Designing a minibinder against a bacterial MoaD/ThiS family protein

The site on this bacterial MoaD/ThiS family protein poses a mixed chemical problem. Its strands and loops expose greasy side chains beside charged groups and backbone, so a partner has to cover the former without stranding the latter. The binder is a helical protein of 81 residues. Nothing here is measured in a lab: structures and outcomes alike come from computation.

Target sequence: MQVNVKLLGWMREFLGDGIAHFDDKDFELAEGHTLGELINTLGFRTETPFMTMQNGDRVVDSVLDTTVIKDGDKIVFVPPLKGG

Starting binder sequence: NNLTPESSKEEKTDFVNNLIPLADKGQVEEIKKQAASFPIKVVAQLINILSEMLREAKTKKTGKLLIEILDIFFYTYEKKQ

The predicted pose of the binder on its target:
Amino acid sequence: MQVNVKLLGWMREFLGDGIAHFDDKDFELAEGHTLGELINTLGFRTETPFMTMQNGDRVVDSVLDTTVIKDGDKIVFVPPLKGG
Amino acid sequence: NNLTPESSKEEKTDFVNNLIPLADKGQVEEIKKQAASFPIKVVAQLINILSEMLREAKTKKTGKLLIEILDIFFYTYEKKQ
Repeated sequence: MQVNVKLLGWMREFLGDGIAHFDDKDFELAEGHTLGELINTLGFRTETPFMTMQNGDRVVDSVLDTTVIKDGDKIVFVPPLKGG
Repeated sequence: NNLTPESSKEEKTDFVNNLIPLADKGQVEEIKKQAASFPIKVVAQLINILSEMLREAKTKKTGKLLIEILDIFFYTYEKKQ
């Protein structure tokens, strides 16, 4: 299935090389993939707290591992700036 | 209207609300120009307000516009570091 992923700010580094600041990336994922599995694949799960949006809806951290991604989903991850 | 780090949260929120119509009209360069005009501390404060507004957005359209604005402010924050 096709999934569009956008990472804001410093998190965009986890999309790989060649991704401009405002760009997103399309992924081909197996059916039944969860948000938790996507986060693990991208590699930022242990870095810092972040906000997850699925098709404009906020997904709280406690359900990431059980939230199924669907074909055509638009996923956005937003880093916090509260660390200062 | 110039914000400072000491401006109230209400004043900063009012400023952010005025960016939403600009984003809706695709005026990305105007938003970049305005974001670049602020000290880094104000940019950081506006990012926090934008993030709060995104968390509470009532429509998917508003959420999309807030994400676009946030993206610009994160870019500006990184340039000012």

In the starting model, the binder's third and fourth helices supply most of the interface. Binder Leu54 and Ile67 lie against target strand residues, while Ile47 and Phe74 reach target Leu81. Binder Asp71, Glu78 and Lys60 form salt bridges with target Lys6, Arg12 and Asp57, respectively. Every substitution is in the binder, and each variant is compared with the parent sequence, meaning the best design up to that point.

1. Together, p.Ile47Met, p.Phe74Trp, p.Tyr75Arg and p.Glu78Arg are predicted to be very harmful. The binder shifts, with Met47 and Trp74 leaving target Leu81 for Trp10. Arg75 gives up the tyrosine's contacts with target His21 and Phe22, and Arg78 puts a positive charge beside target Arg12, formerly a salt-bridge partner. Both arginines pair with target Asp23, apparently poor compensation, but no single substitution can be blamed.

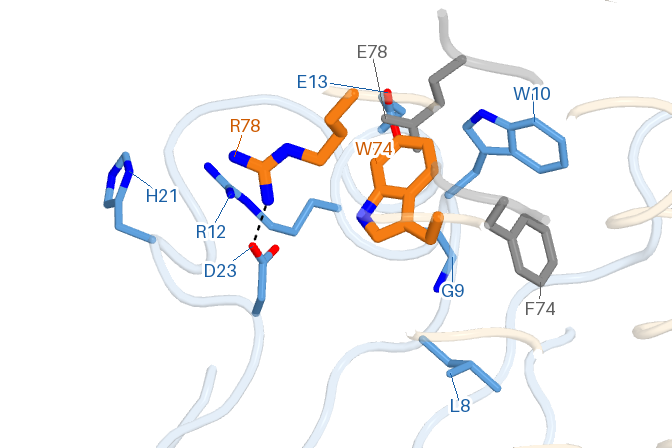
Binder p.Phe74Trp and p.Glu78Arg near target Gly9, Trp10, Arg12 and Asp23, with old side chains gray, new ones orange and target residues blue. Dashes in these pictures mark polar contacts in a single prediction; some don't hold up in repeat predictions, and the text doesn't count them.

2. The pair p.Ser7Thr and p.Ser51Asn is predicted to be helpful, and this variant becomes the parent sequence. On helix 3, serine only grazed the target, whereas Asn51 rests against target Met51 and hydrogen-bonds to the backbone of Pro79. Binder Leu54 also gains target Val78. Loop position 7 makes no lasting contact, so the asparagine is the likelier contributor, though it is not tested alone.

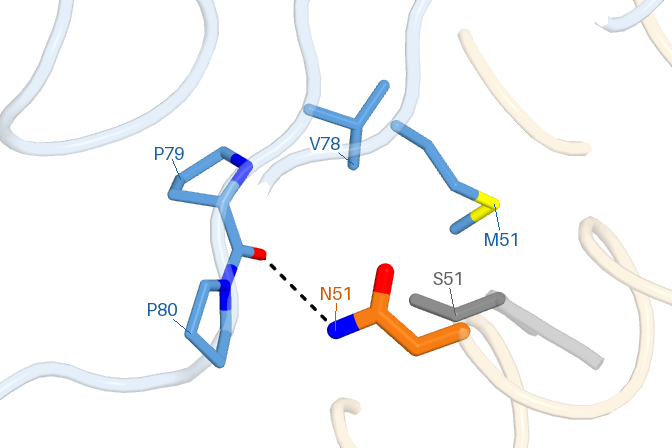
Binder p.Ser51Asn beside target Met51, Val78 and Pro79.

3. Combining p.Asn51Met with p.Glu78Trp is predicted to be strongly harmful. The new methionine reaches target Val78 but cannot keep the hydrogen bond to Pro79, and the tryptophan trades the salt bridge with target Arg12 for contact with Trp10. Nonpolar packing seems a poor substitute for these polar links, although either substitution could account for the loss.

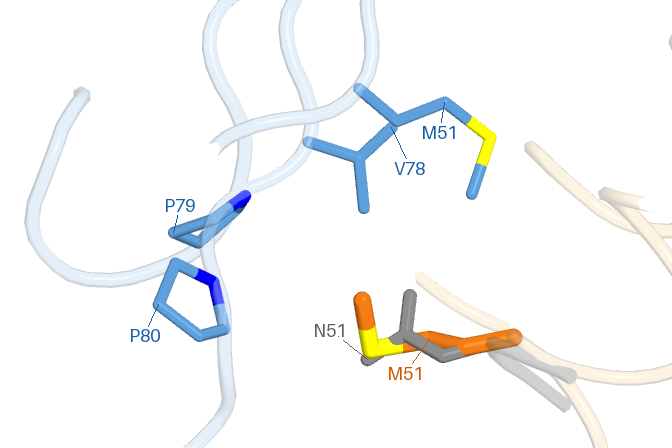
Binder p.Asn51Met among target Met51, Val78, Pro79 and Pro80.

4. On its own, p.Ile47Leu is predicted to be harmful. Isoleucine sits against target Leu81, which leucine hardly reaches. Binder Tyr77 also loses that residue, Asn51 loses its bond to target Pro79, and Leu54 leaves target Val78. Since the two isomers are equally large, the position of the branch probably matters at this spot on helix 3.

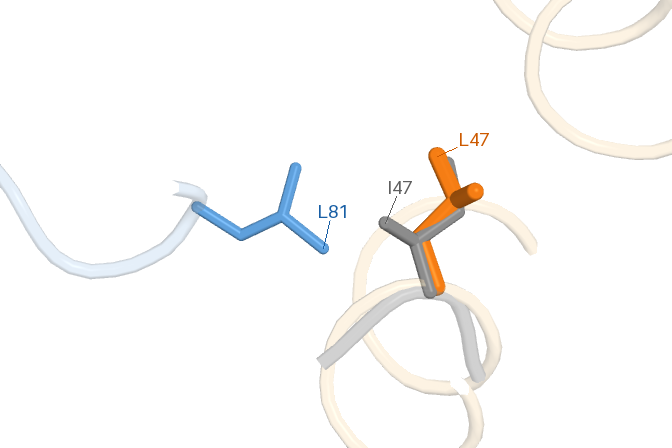
Binder p.Ile47Leu next to target Leu81.

5. The variant with p.Leu54Val and p.Ile67Trp is predicted to be severely harmful. In the parent, Leu54 covers target Met51 and Val78, and Ile67 covers target Leu8, Met53 and Val76. The variant yields no reliable binding arrangement, so its contacts cannot be read. Shortening one side chain while greatly enlarging the other plausibly spoils the fit to this hydrophobic patch.

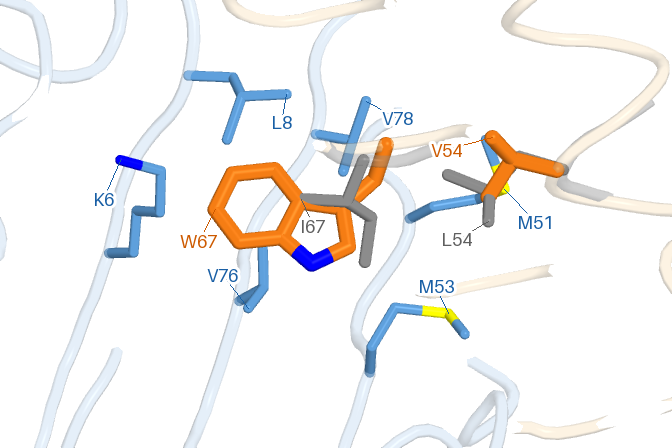
Binder p.Ile67Trp and p.Leu54Val, overlaid on the parent's pose, with target Leu8, Met51, Met53, Val76 and Val78.

6. Introducing p.Arg55Glu with p.Asp71Trp is predicted to be very harmful, and the model cannot place the binder with confidence. Arg55 had lain against target Met51 and Arg58, so an acid there might seem a natural way to relieve like charges. Any such benefit is hidden, because the variant also removes Asp71, which pairs with target Lys6 and hydrogen-bonds to His21.

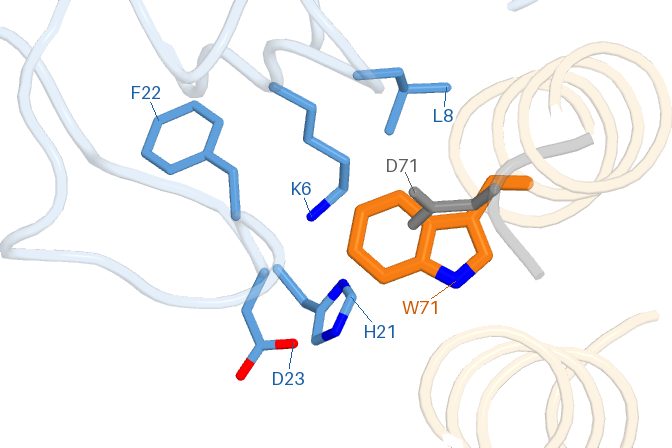
Binder p.Asp71Trp with target Lys6, Leu8, His21 and Phe22.

7. The substitution p.Ile67Val is predicted to be harmless, with no clear gain, so the parent sequence stays. Valine keeps target Val76 but loses Leu8 and Met53, while binder Leu54 picks up Met53. This helix 4 position seems to tolerate a smaller branched side chain, perhaps because a neighbour covers part of the vacated surface.

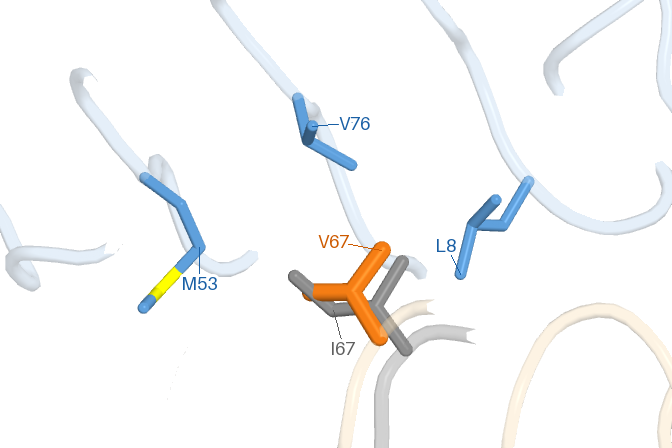
Binder p.Ile67Val facing target Leu8, Met53 and Val76.

8. A charge reversal on helix 4, p.Glu68Lys, is predicted to be helpful and is carried forward. Neither side chain touches the target consistently. Nearby, binder Leu54, Lys64 and Leu70 gain target Met53, Gly56 and Val78, respectively, while Ile67 loses target Leu8. The effect may be electrostatic or a small reseating of the helix, but the contacts do not settle it.

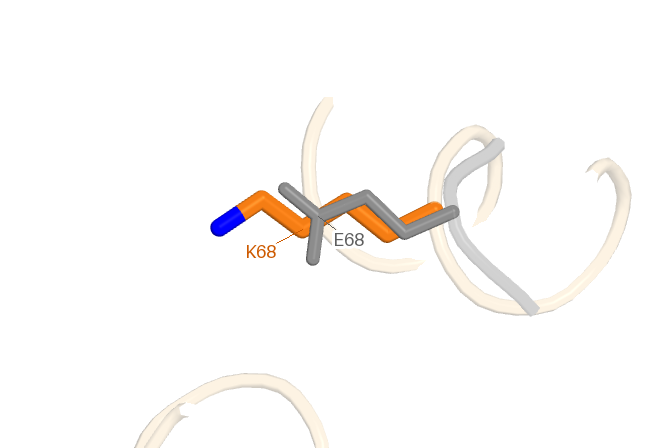
Binder p.Glu68Lys, with no target residue near enough to draw.

9. In a binder loop, p.Gln27Glu is predicted to be harmful. Position 27 has no persistent target contact before or after, although binder Leu54 and Lys64 lose their newly gained partners. Like the previous substitution, this one alters net charge, here in the negative direction. That hints at a charge preference, but there is no direct structural explanation.

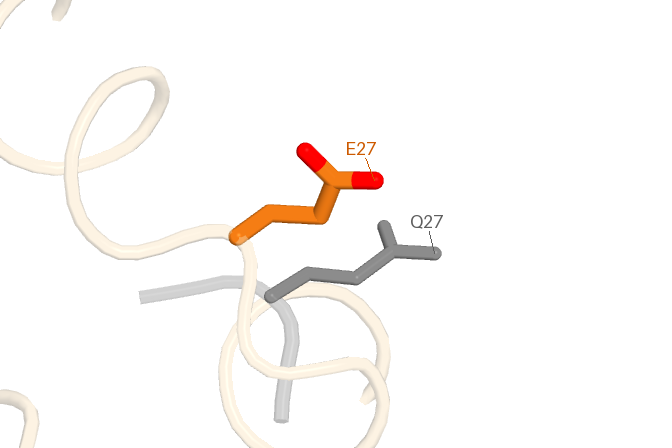
Binder p.Gln27Glu, with no target residue close enough to show.

10. Pairing p.Asp71Tyr with p.Tyr75Gln is predicted to be highly harmful, leaving no trustworthy model of the complex. In the parent, these residues sit a helical turn apart, and both engage target His21 and Phe22. Losing the carboxylate and its neighbouring ring together probably undoes the hold on that loop, though their shares cannot be separated.

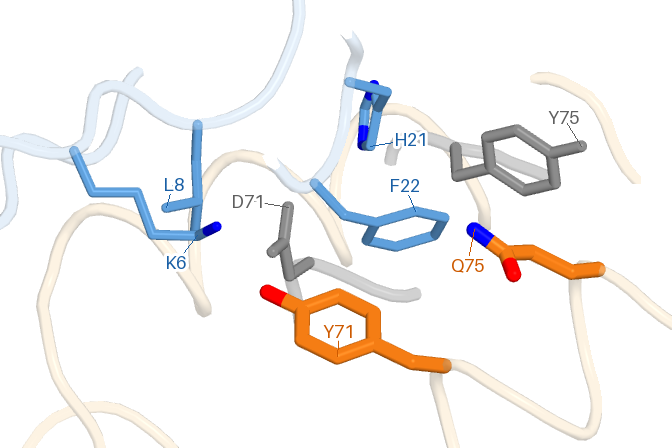
Binder p.Asp71Tyr and p.Tyr75Gln, overlaid on the parent's pose, with target Lys6, Leu8, His21 and Phe22.

11. As a set, p.Asn1Ser, p.Asn18Thr, p.Thr62Glu and p.Ile67Val are predicted to be helpful, and all enter the parent sequence. Only position 67 maintains contact with the target, exchanging Met53 for Leu8 while keeping Val76. Valine alone made no clear difference earlier, so the source of the gain is unresolved. The added acid at position 62 also cautions against a simple net-charge rule.

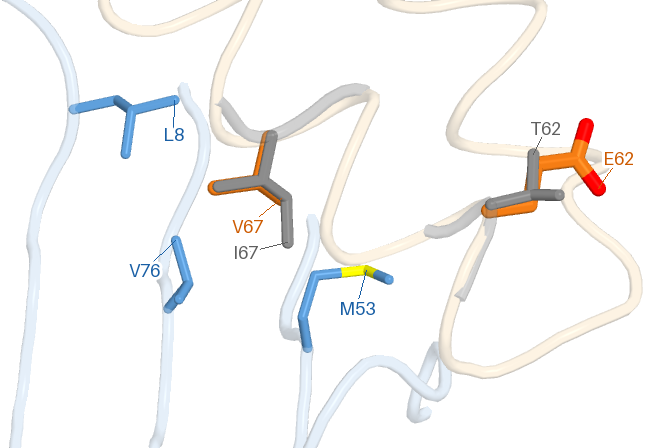
Binder p.Ile67Val and p.Thr62Glu, shown with target Leu8, Met53 and Val76.

12. Near the end of helix 4, p.Lys79Ser is predicted to be harmless, leaving the outcome essentially unchanged, and is not kept. Neither residue engages the target steadily, and no other contacts change. This positive charge appears dispensable.

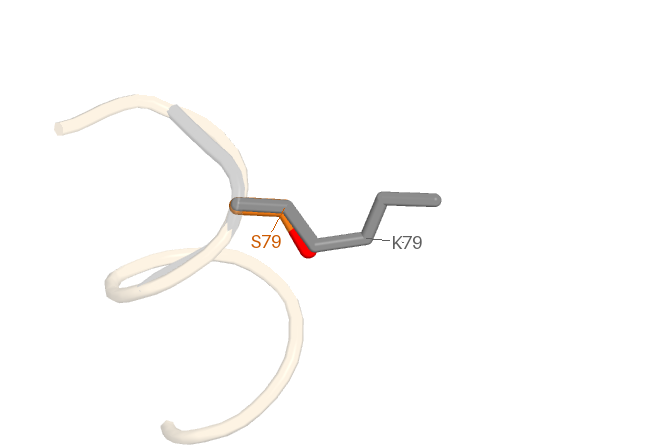
Binder p.Lys79Ser, with no target residue within drawing range.

13. The single substitution p.Leu54Met is predicted to be harmful. The new side chain still meets target Met51 and Met53 but misses Val78, and binder Leu70 replaces Val67 against target Leu8. Leucine's forked end probably spans these strand residues better than a slender, flexible methionine does.

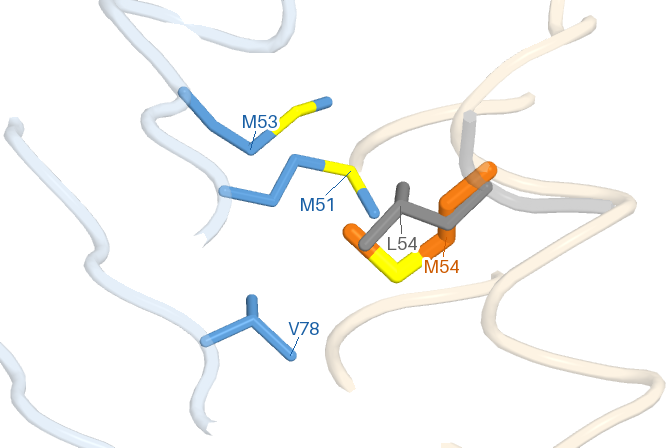
Binder p.Leu54Met against target Met51, Met53 and Val78.

14. The combination of p.Gly63Gln, p.Lys64Ser, p.Tyr75Thr and p.Glu78His is predicted to be very harmful. Gln63 gains target Met53, but Ser64 lets go of target Gly56, and Thr75 retains only target Phe22. His78 keeps neither the salt bridge to target Arg12 nor the bond to the Trp10 backbone. Binder Asp71 picks up Arg12 and loses its hydrogen bonds to His21. The disrupted polar network is a likely cause, without identifying any one substitution.

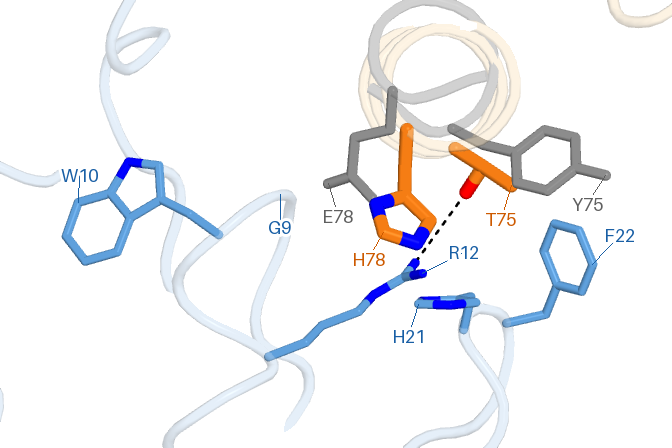
Binder p.Tyr75Thr and p.Glu78His near target Trp10, Arg12, His21 and Phe22.

15. With p.Arg55Gln and p.Asp71Thr, the change is predicted to be harmful. Gln55 keeps target Met51 and escapes the like charge of Arg58, but also loses the packing and backbone hydrogen bond there. Thr71 still touches target Leu8 and Phe22 while giving up Lys6 and His21. Binder Glu78 now bonds to His21, which may soften the loss.

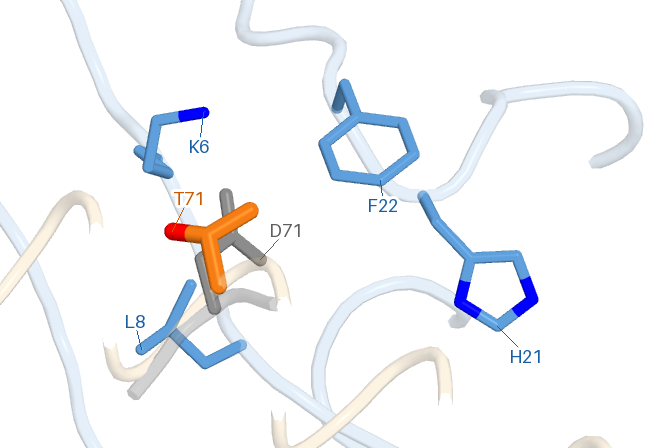
Binder p.Asp71Thr with target Lys6, Leu8, His21 and Phe22.

16. By itself, p.Asp71Gln is predicted to be strongly harmful. Glutamine preserves contact with target Leu8 and Phe22 and still hydrogen-bonds to His21, but the salt bridge to Lys6 disappears, and binder Val67 loses Leu8. This points to the value of a short, charged side chain. Charge may not be everything, since the threonine variant also lacks that salt bridge and suffers less.

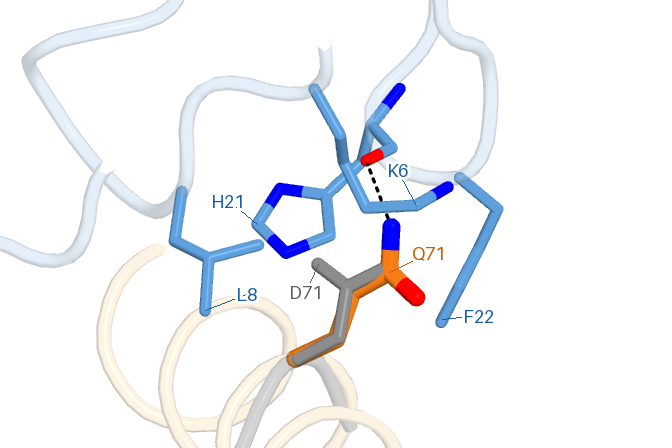
Binder p.Asp71Gln beside target Lys6, Leu8, His21 and Phe22.

The best design overall is variant 11, whose predicted interface is confidently modelled and far better than the starting one. It carries p.Asn1Ser, p.Ser7Thr, p.Asn18Thr, p.Ser51Asn, p.Thr62Glu, p.Ile67Val and p.Glu68Lys.

Final binder sequence: SNLTPETSKEEKTDFVNTLIPLADKGQVEEIKKQAASFPIKVVAQLINILNEMLREAKTKKEGKLLVKILDIFFYTYEKKQ

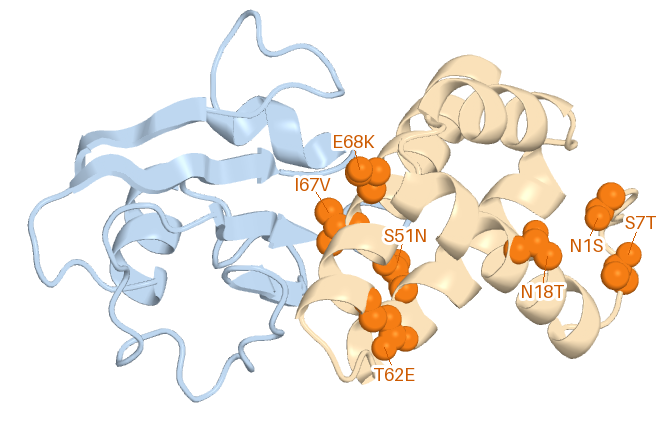
The whole final complex, with the target pale blue, the binder pale orange and side chains that differ from the start as orange spheres.

For this target, the predictions favor branched hydrophobic side chains of moderate size: binder Ile47 against target Leu81, Leu54 across target Met51, Met53 and Val78, and valine or isoleucine at 67 against target Val76. Asparagine appears to suit binder position 51, beside target Met51, although its bond to Pro79 does not persist in the final model. Lysine is favored over glutamate at binder position 68, despite making no steady contact.

Among polar contacts, the clearest preference is for binder Asp71, facing target Lys6 and His21. On the weaker evidence of combined substitutions, the predictions also favor keeping binder Glu78 for target Arg12, Tyr75 for target His21 and Phe22, Phe74 for target Leu8 and Leu81, and Arg55 beside target Arg58. They argue against removing those acids, introducing bulky aromatics at binder positions 67, 71 or 78, placing glutamate at 27, and assuming that similar hydrophobic residues are interchangeable at 47 and 54.